A binder for this site on a bacterial CYTH domain-containing protein had to cover a chemically mixed surface. Leucines, isoleucines and tyrosines on the target's strands lay beside a helix and loops carrying amides and charges. The problem was to bury the greasy parts without stranding polar groups away from water.

The target sequence: MPQEIERKFILSKIPKDLPALKIKQGYLQLDKNCTIRVRSTISSTNTKDTLTIKGPTSTSGMSRYEYETKLSKPESINLFKICHKPIIEKTRYIYIHENMKWELDKFHGDNQGLLIGEIELKTESIEFDIPSFVLREVTGEKRYYNSMLQQHPYKKWANKT

The starting design, a minibinder of 88 residues that met the site with two helices: SSSSSELDRFIRYARRALRQLRQRLQELLLEQQAQRAREQGQEEEEEEEEEEWRRRRRGRDGNFGEFIYRLFRLFDRIEEFLDSQEHQ

Co-folded model of the target and the binder:
């Protein structure tokens, strides 16, 4: 069974001139113990549509079981029609730092102003260099999960004291 | 032990989530069918033109029903995968 292992960070900025992907994602199921999402990822050369089922996060906050499969375009279109609203939209920039791939997300719409960096790891114990534009780690902080940002967008809580 | 326990929880939660999503899709399909029945009941006088219009509409809106069926087949495959993980 595949596990996703990742750490998540708040960013001060995103470096210029990085390869970019446009991401739309909606949630079909938002249970706290299991989410089902549809995602469309658009690059300069193609579009990839996927359905992902994610389990609960481990006690460390880094690991989740997941199942992912490709969708046909008709499947994706119809799944987006029945997703809970709003749909999350973000631009993902790909950044290589010390041979490690970082995904730097700039959120749009109701989550505008949020910059998140993610790094997928082979094990929870891997050490890696932190880029200078990383402000703090938020791994395991549920308010920064995409599924929670869909339900409780950044703009609704980031302006509170 | 915690990794095995977490996998078992994932399988249970994924099955529940898929069952709930199937129920939602079934409700949407039934709602669409009810809407079509109301529309067809209101247009009885010009049967030949009505049949042509319904054929065109069925060709477009019937695709939604077919896509729901395709989504159920996708969910069947996911559940088969989950079943294979339970017996590891």
């Amino acid at each position: 069974m595949p596990q996703e292992i990742e750490r998540k960070f708040i960013l001060s900025k995103i470096p210029k001139d990085l390869p970019a992907l446009k991401i739309k994602q909606g949630y079909l199921q938002l249970d706290k113990n299991c989410t089902i999402r549809v995602r469309s990822t658009i690059s300069s050369t193609n579009t990839k549509d996927t359905l992902t089922i994610k389990g609960p996060t481990s006690t460390s906050g880094m690991s989740r079981y997941e199942y992912e499969t490709k969708l046909s375009k008709p499947e994706s279109i119809n799944l987006f029609k029945i997703c809970h609203k709003p749909i999350i939209e973000k631009t993902r920039y790909i950044y290589i730092h010390e041979n490690m791939k970082w995904e730097l997300d700039k959120f749009h719409g109701d989550n505008q102003g949020l910059l998140i960096g993610e790094i997928e790891l082979k094990t929870e114990s891997i050490e890696f260099d932190i880029p200078s534009f990383v402000l703090r780690e938020v791994t395991g902080e549920k308010r920064y999960y995409n599924s929670m940002l869909q339900q409780h967008p950044y703009k609704k809580w980031a302006n509170k004291t | 032990s915690s990794s095995s326990s977490e996998l078992d929880r994932f399988i249970r939660y994924a099955r529940r989530a898929l069952r709930q999503l199937r129920q939602r899709l079934q409700e949407l399909l039934l709602e669409q069918q009810a809407q079509r029945a109301r529309e067809q009941g209101q247009e009885e006088e010009e049967e030949e033109e009505e049949e042509e219009w319904r054929r065109r509409r069925r060709g477009r809106d019937g695709n939604f029903g077919e896509f729901i069926y395709r989504l159920f087949r996708l969910f069947d495959r996911i559940e088969e995968f989950l079943d294979s993980q339970e017996h590891q």

All structures and changes in binding described here were computed from predicted interfaces, and none was measured. Each variant was built on the best design so far, the incumbent, and compared with it.

## Aspartate at position 3

Once S3D was adopted, the binder was predicted to bind about as before. Its Ser3, in a loop ahead of the first helix, had made a backbone hydrogen bond to target Tyr65, and aspartate kept it. Binder Phe67 lost touch with target Pro74, and binder Leu71 with target Glu75, at no evident cost. The starting design remained the incumbent.

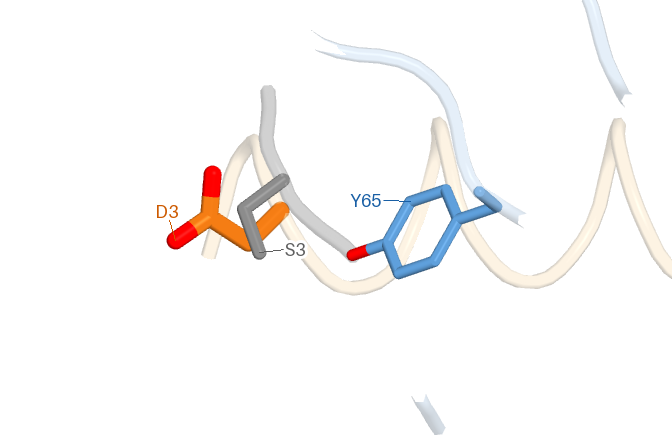
S3D beside target Tyr65, with the old side chain in gray, the new one in orange and the target's residues in blue. Throughout, dashed lines are the polar contacts of just the one model drawn; some don't hold up in repeat predictions, and the text doesn't count them.

## Glutamate at position 3

Variant S3E behaved in the model as a binder equivalent to the incumbent and was not kept. The bond to target Tyr65 survived again. Because it ran through the binder's backbone, the choice of side chain probably mattered little.

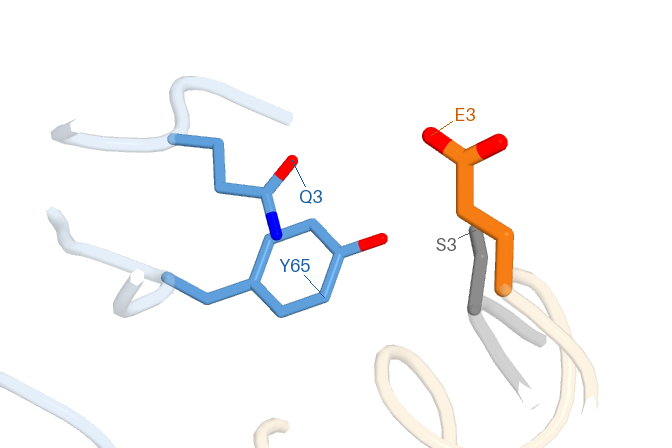
S3E with target Gln3 and Tyr65.

## Arginines at positions 17 and 25

With A17R and L25R introduced, predicted affinity fell sharply, and no reliable bound arrangement emerged. On the binder's first helix, Ala17 had nestled against target Gln29, Cys34 and Ile36, while Leu25 had rested on target Ile82. Long, charged side chains plausibly suited neither spot, although the pair could not show which did more harm.

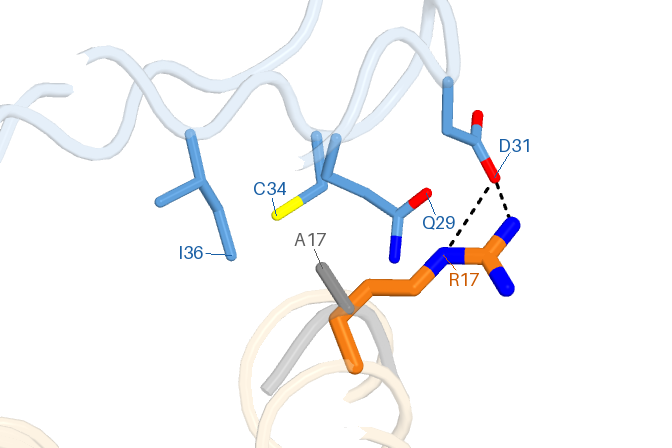
A17R with target Gln29, Asp31, Cys34 and Ile36.

## Proline at 17, glutamine at 24

The next replacements were A17P and R24Q, and the predicted hold became far looser, again without a dependable bound structure. Proline lacks the backbone hydrogen that a helix needs and may have distorted the stretch facing target Cys34 and Ile36. Shortening binder Arg24 also put at risk its hydrogen bonds to the backbone of target Leu28 and Ile82.

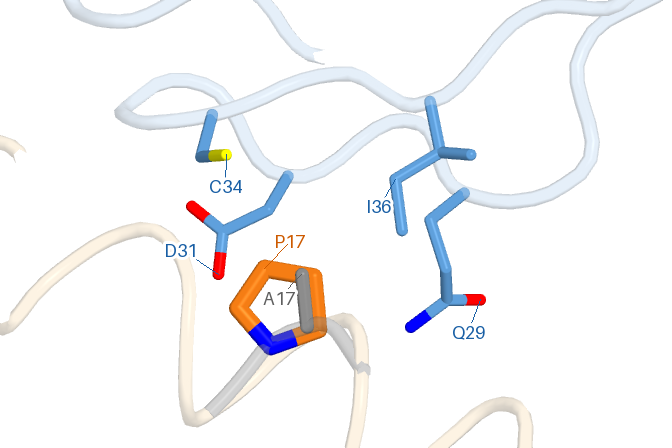
A17P with target Gln29, Asp31, Cys34 and Ile36.

## Valine at 18, leucine at 78

Once L18V and I78L were in place, the binder was expected to bind more loosely. Its Leu18 had leaned on target Ile53, whereas the shorter valine only grazed Ile53 and Ile36. On the second helix, the new Leu78 kept target Tyr67 and also reached Leu51 and Ile53, while binder Phe67 left target Pro74. The wider reach at 78 may not have repaid the thinner packing at 18.

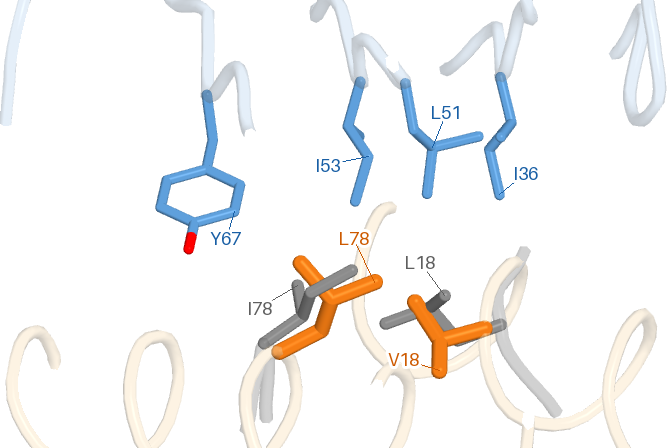
I78L and L18V with target Ile36, Leu51, Ile53 and Tyr67.

## Serine at 18, phenylalanine at 21

The variant carrying L18S and L21F was modelled as a compromised binder. Ser18 gave up target Ile53 and merely brushed Ile36. Binder Leu21 had covered target Leu28 and Ile36, but phenylalanine traded Ile36 for Ile82.

Binder Phe75 picked up target Ile36 and Leu51, while the binder's Ala17, Leu25 and Phe67 lost the target's Gln29, Ile82 and Pro74, respectively. A small polar group in an oily patch could explain the decline, as could a ring that displaced its neighbors.

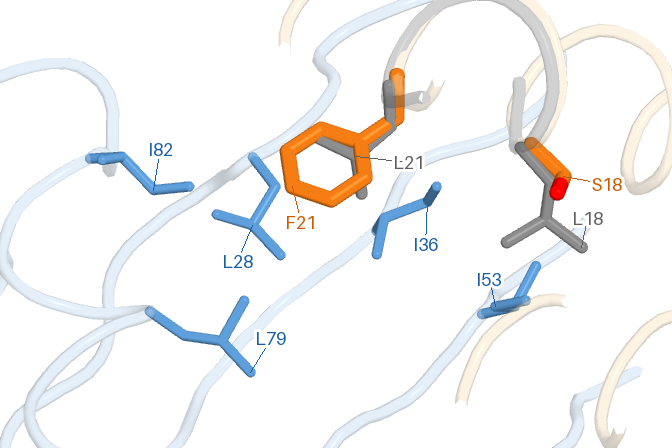
L21F and L18S with target Leu28, Ile36, Ile53, Leu79 and Ile82.

## Methionine at position 81

With F81M introduced, computed affinity fell. Methionine touched target Met1 and Tyr67 just as the binder's Phe81 had, so the contacts alone did not explain the loss. A flat, rigid ring may have fitted against them better than a flexible chain.

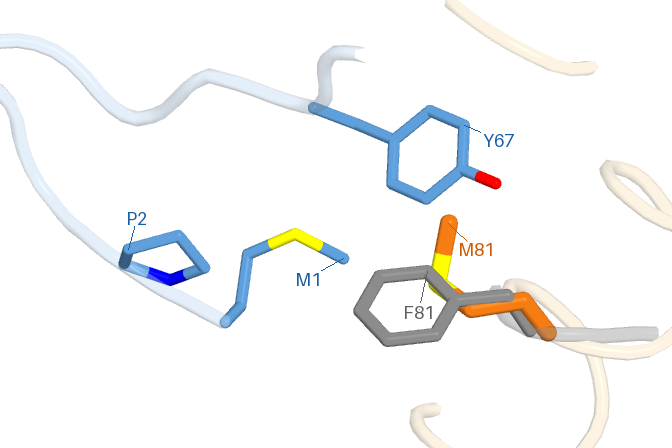
F81M with target Met1, Pro2 and Tyr67.

## Glutamate at position 10

The replacement F10E made the predicted grip far looser and left no trustworthy model of the complex. Phe10, on the binder's first helix, had spread across target Met1, Ile53, Lys54, Gly55, Tyr65 and Glu66. Glutamate probably failed both by removing that broad nonpolar face and by bringing a charge to a place where it would be stripped of water.

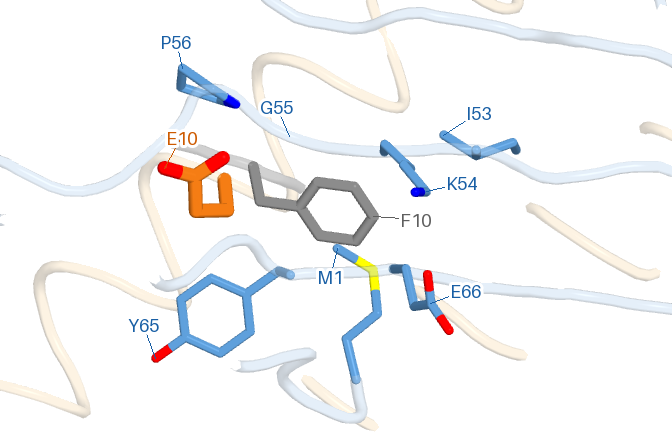
F10E with target Met1, Ile53, Lys54, Gly55, Pro56, Tyr65 and Glu66.

## Tryptophan at 10, alanine at 24

Once F10W and R24A were made, the binder was predicted to bind less tightly. Tryptophan retained the partners of binder Phe10 except target Glu66. Alanine could not replace the hydrogen bonds from binder Arg24 to the target backbone, and binder Gln85 lost its bond to the backbone of target Met1. Those missing bonds offered a reasonable explanation, though the larger ring may have contributed.

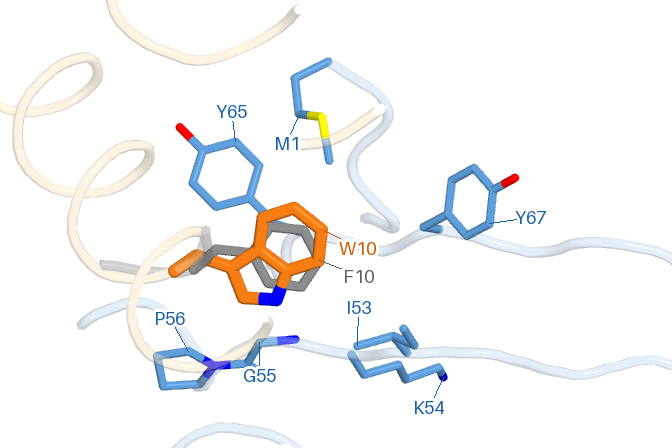
F10W with target Met1, Ile53, Lys54, Gly55, Pro56, Tyr65 and Tyr67.

## Valine at 10, phenylalanine at 13

The variant with F10V and Y13F behaved as a weaker binder in the calculations. Valine still met target Met1, Gly55 and Tyr65 but no longer reached Ile53, Lys54 or Glu66. Without the tyrosine hydroxyl, binder residue 13 kept target Asn33 and lost Pro56. The bond from binder Arg24 to target Leu28 also disappeared. Being nonpolar may not have been enough at position 10 without the area of a ring.

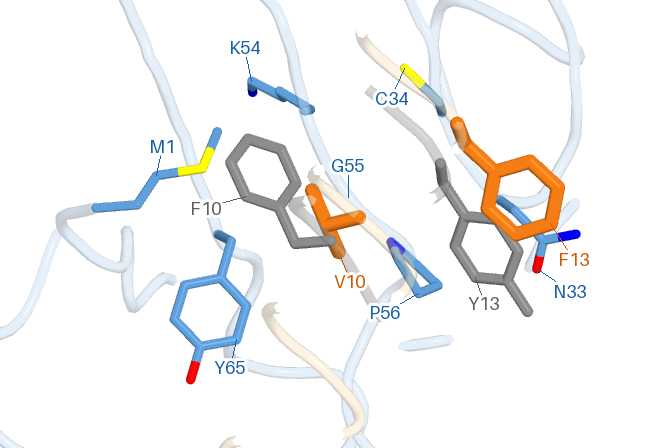
F10V and Y13F with target Met1, Asn33, Cys34, Lys54, Gly55, Pro56 and Tyr65.

## Alanine at 9, glycine at 17

With R9A and A17G introduced, predicted affinity rose, and this variant became the incumbent. Neither arginine nor alanine at binder position 9 made lasting contact with the target. Gly17 only skimmed target Gln29 and Ile36, where alanine had packed against these and Cys34.

The contacts did not account for the gain. Glycine usually destabilizes a helix but might have let this one settle more comfortably, and alanine at 9 could also have helped.

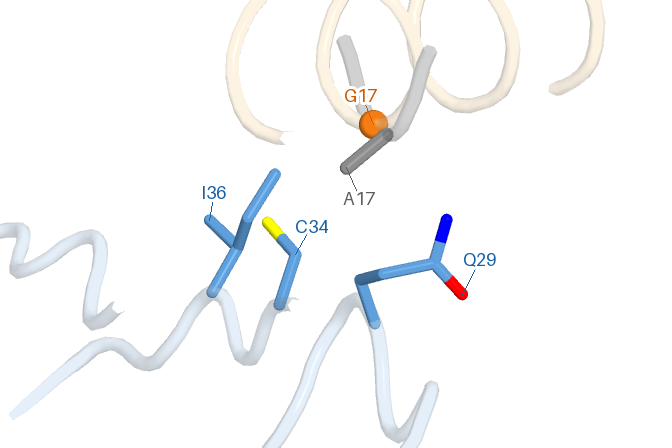
A17G with target Gln29, Cys34 and Ile36.

## Methionine at position 28

The next change was L28M, and the modelled hold became looser. Like the binder's Leu28 before it, methionine lay against target Ile82. Binder Arg70 gained contact with target Glu75, while binder Glu6 slipped off target Tyr65. These shifts gave no clear cause, though methionine's greater flexibility may have carried a cost.

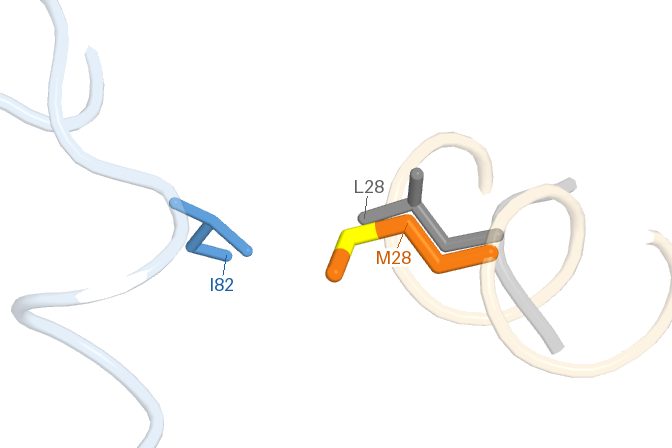
L28M beside target Ile82.

## Histidine at 13, phenylalanine at 21

Once Y13H and L21F were combined, the binder was predicted to bind far more loosely. Histidine kept target Asn33 and added Pro56. Phenylalanine kept target Leu28 and added Ile36 and Ile82, while binder Phe67 reached target Leu79.

Binder Leu25, however, lost target Ile82, as it had in the earlier variant containing L21F. That repetition suggested crowding by the ring, but L21F was never tested alone, and the contacts did not explain so large a drop.

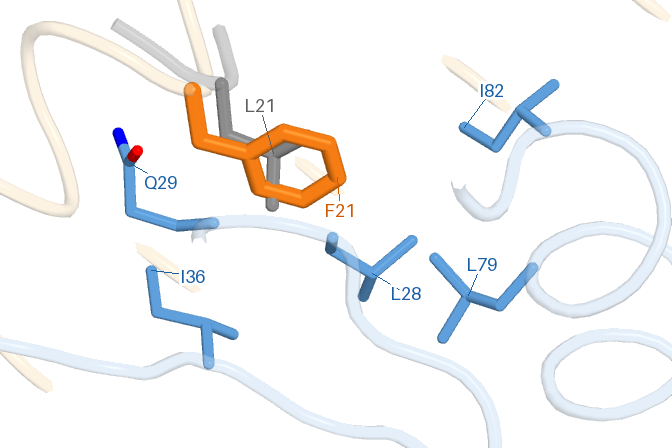
L21F with target Leu28, Gln29, Ile36, Leu79 and Ile82.

## Serine at position 67

Variant F67S emerged from the model as a greatly improved binder and became the incumbent. Phe67, on the binder's second helix, had lain against target Pro74 and Asn78. Serine kept Pro74, added Glu75 and formed a hydrogen bond with Asn78. A small hydroxyl probably suited this polar face of the target helix better than a bulky ring.

The first helix adjusted too. Binder Phe10 exchanged target Glu66 for Cys34, and binder Tyr13 gained target Asp31 and a backbone hydrogen bond to target Gln29. Binder Glu6 and Leu18 drew away from target Tyr65 and Ile53, respectively, so the benefit may have involved a wider reseating.

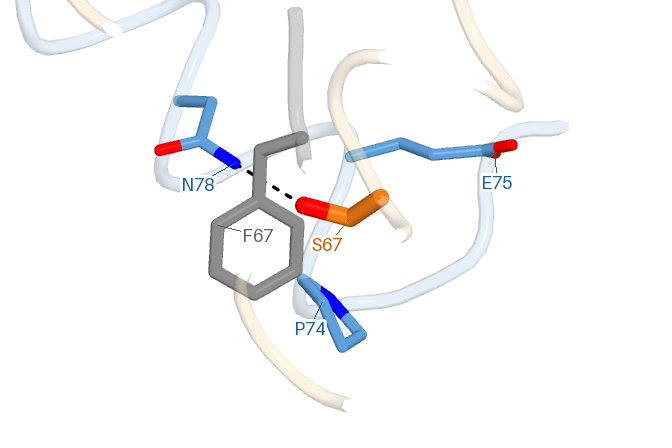
F67S with target Pro74, Glu75 and Asn78.

## Isoleucine at 71, alanine at 74

With L71I and L74A introduced, computed affinity held about steady, and the incumbent stayed. Isoleucine preserved the binder's packing on target Glu75 and Leu79. Alanine scarcely reached target Thr69, on which binder Leu74 had rested.

Binder Arg77 now hydrogen-bonded to that threonine, and binder Phe64 and Phe75 met target Asn78 and Leu51, respectively. Meanwhile the binder's Arg24, Leu25 and Leu28 lost their links to the target's Leu28, Leu79 and Asn78. Gains and losses apparently balanced.

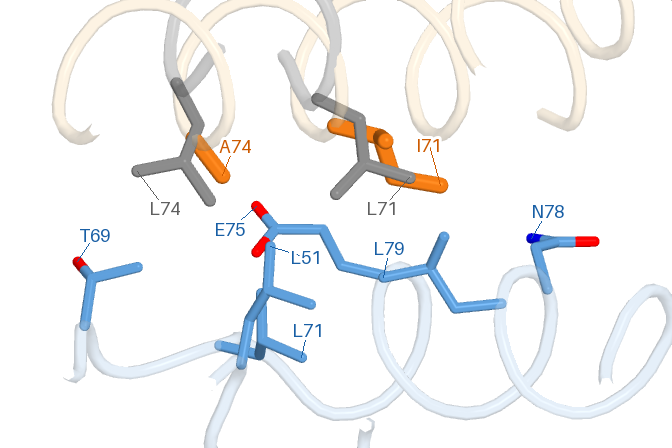
L71I and L74A with target Leu51, Thr69, Leu71, Glu75, Asn78 and Leu79.

## Arginine at 6, tryptophan at 81

The replacements E6R and F81W left the predicted hold neither clearly tighter nor looser, and they were not carried forward. Binder Glu6 had hardly touched target Tyr65. Arginine hydrogen-bonded to target Gln3 and the Pro56 backbone and lay along Pro56, Ser58 and Tyr65, while binder Ala9 met target Asn33. Tryptophan kept the packing of binder Phe81 on target Met1, Pro2 and Tyr67. The new bonds may have been worth little in competition with water, or the larger ring may have offset them.

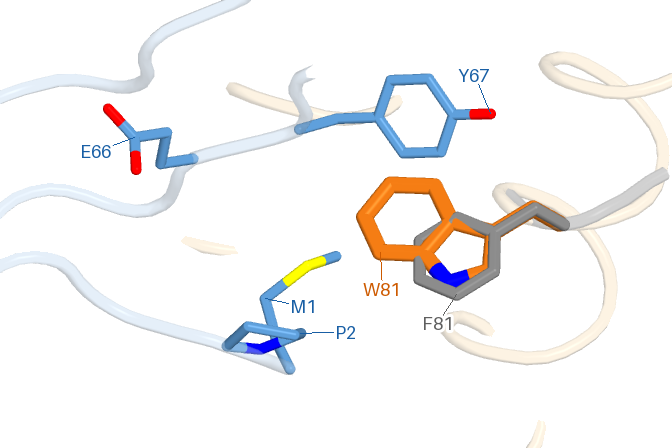
F81W with target Met1, Pro2, Glu66 and Tyr67.

## What the target wanted

The best design carried R9A, A17G and F67S. It had a confidently modelled interface and was predicted to bind far better than the start.

Its sequence: SSSSSELDAFIRYARRGLRQLRQRLQELLLEQQAQRAREQGQEEEEEEEEEEWRRRRRGRDGNFGESIYRLFRLFDRIEEFLDSQEHQ

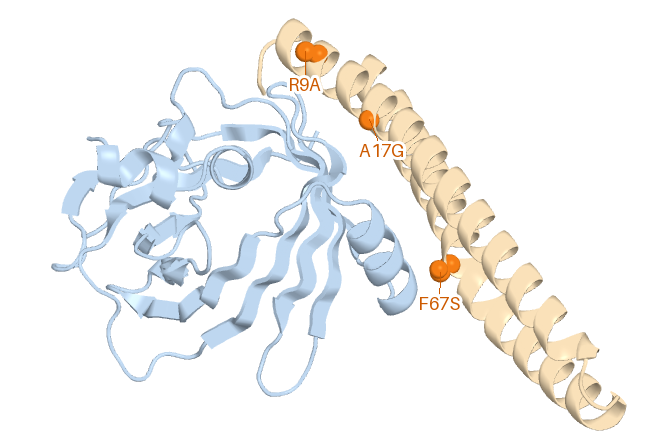
The final complex, with the target in pale blue, the binder in pale orange and the side chains that differ from the start as orange spheres.

The predictions favored phenylalanine at binder position 10, over target Met1, Ile53, Gly55 and Tyr65, and an aromatic ring at 81, against target Met1 and Tyr67. Between the target's strands and helix, they favored retaining the binder's leucines at 21, 25 and 28, and probably 18, along with a very small residue at 17. Much of that evidence came from paired replacements.

Polar groups fitted where they had partners. Binder Ser67 bonded to target Asn78, and the final model also joined binder Arg24 and Gln85 to the target backbone and binder Arg70 to target Glu75 through a salt bridge. Position 3 tolerated either acidic residue.

The predictions argued against a negative charge at 10, methionine at 28 or 81, and phenylalanine at 67. Less certainly, they discouraged arginine or proline at 17, a ring at 21, and shortening Arg24. Overall, they favored well-fitted nonpolar side chains on the greasy patches and a small hydrogen-bonding one facing target Asn78, and extra contacts alone were no guarantee of a gain.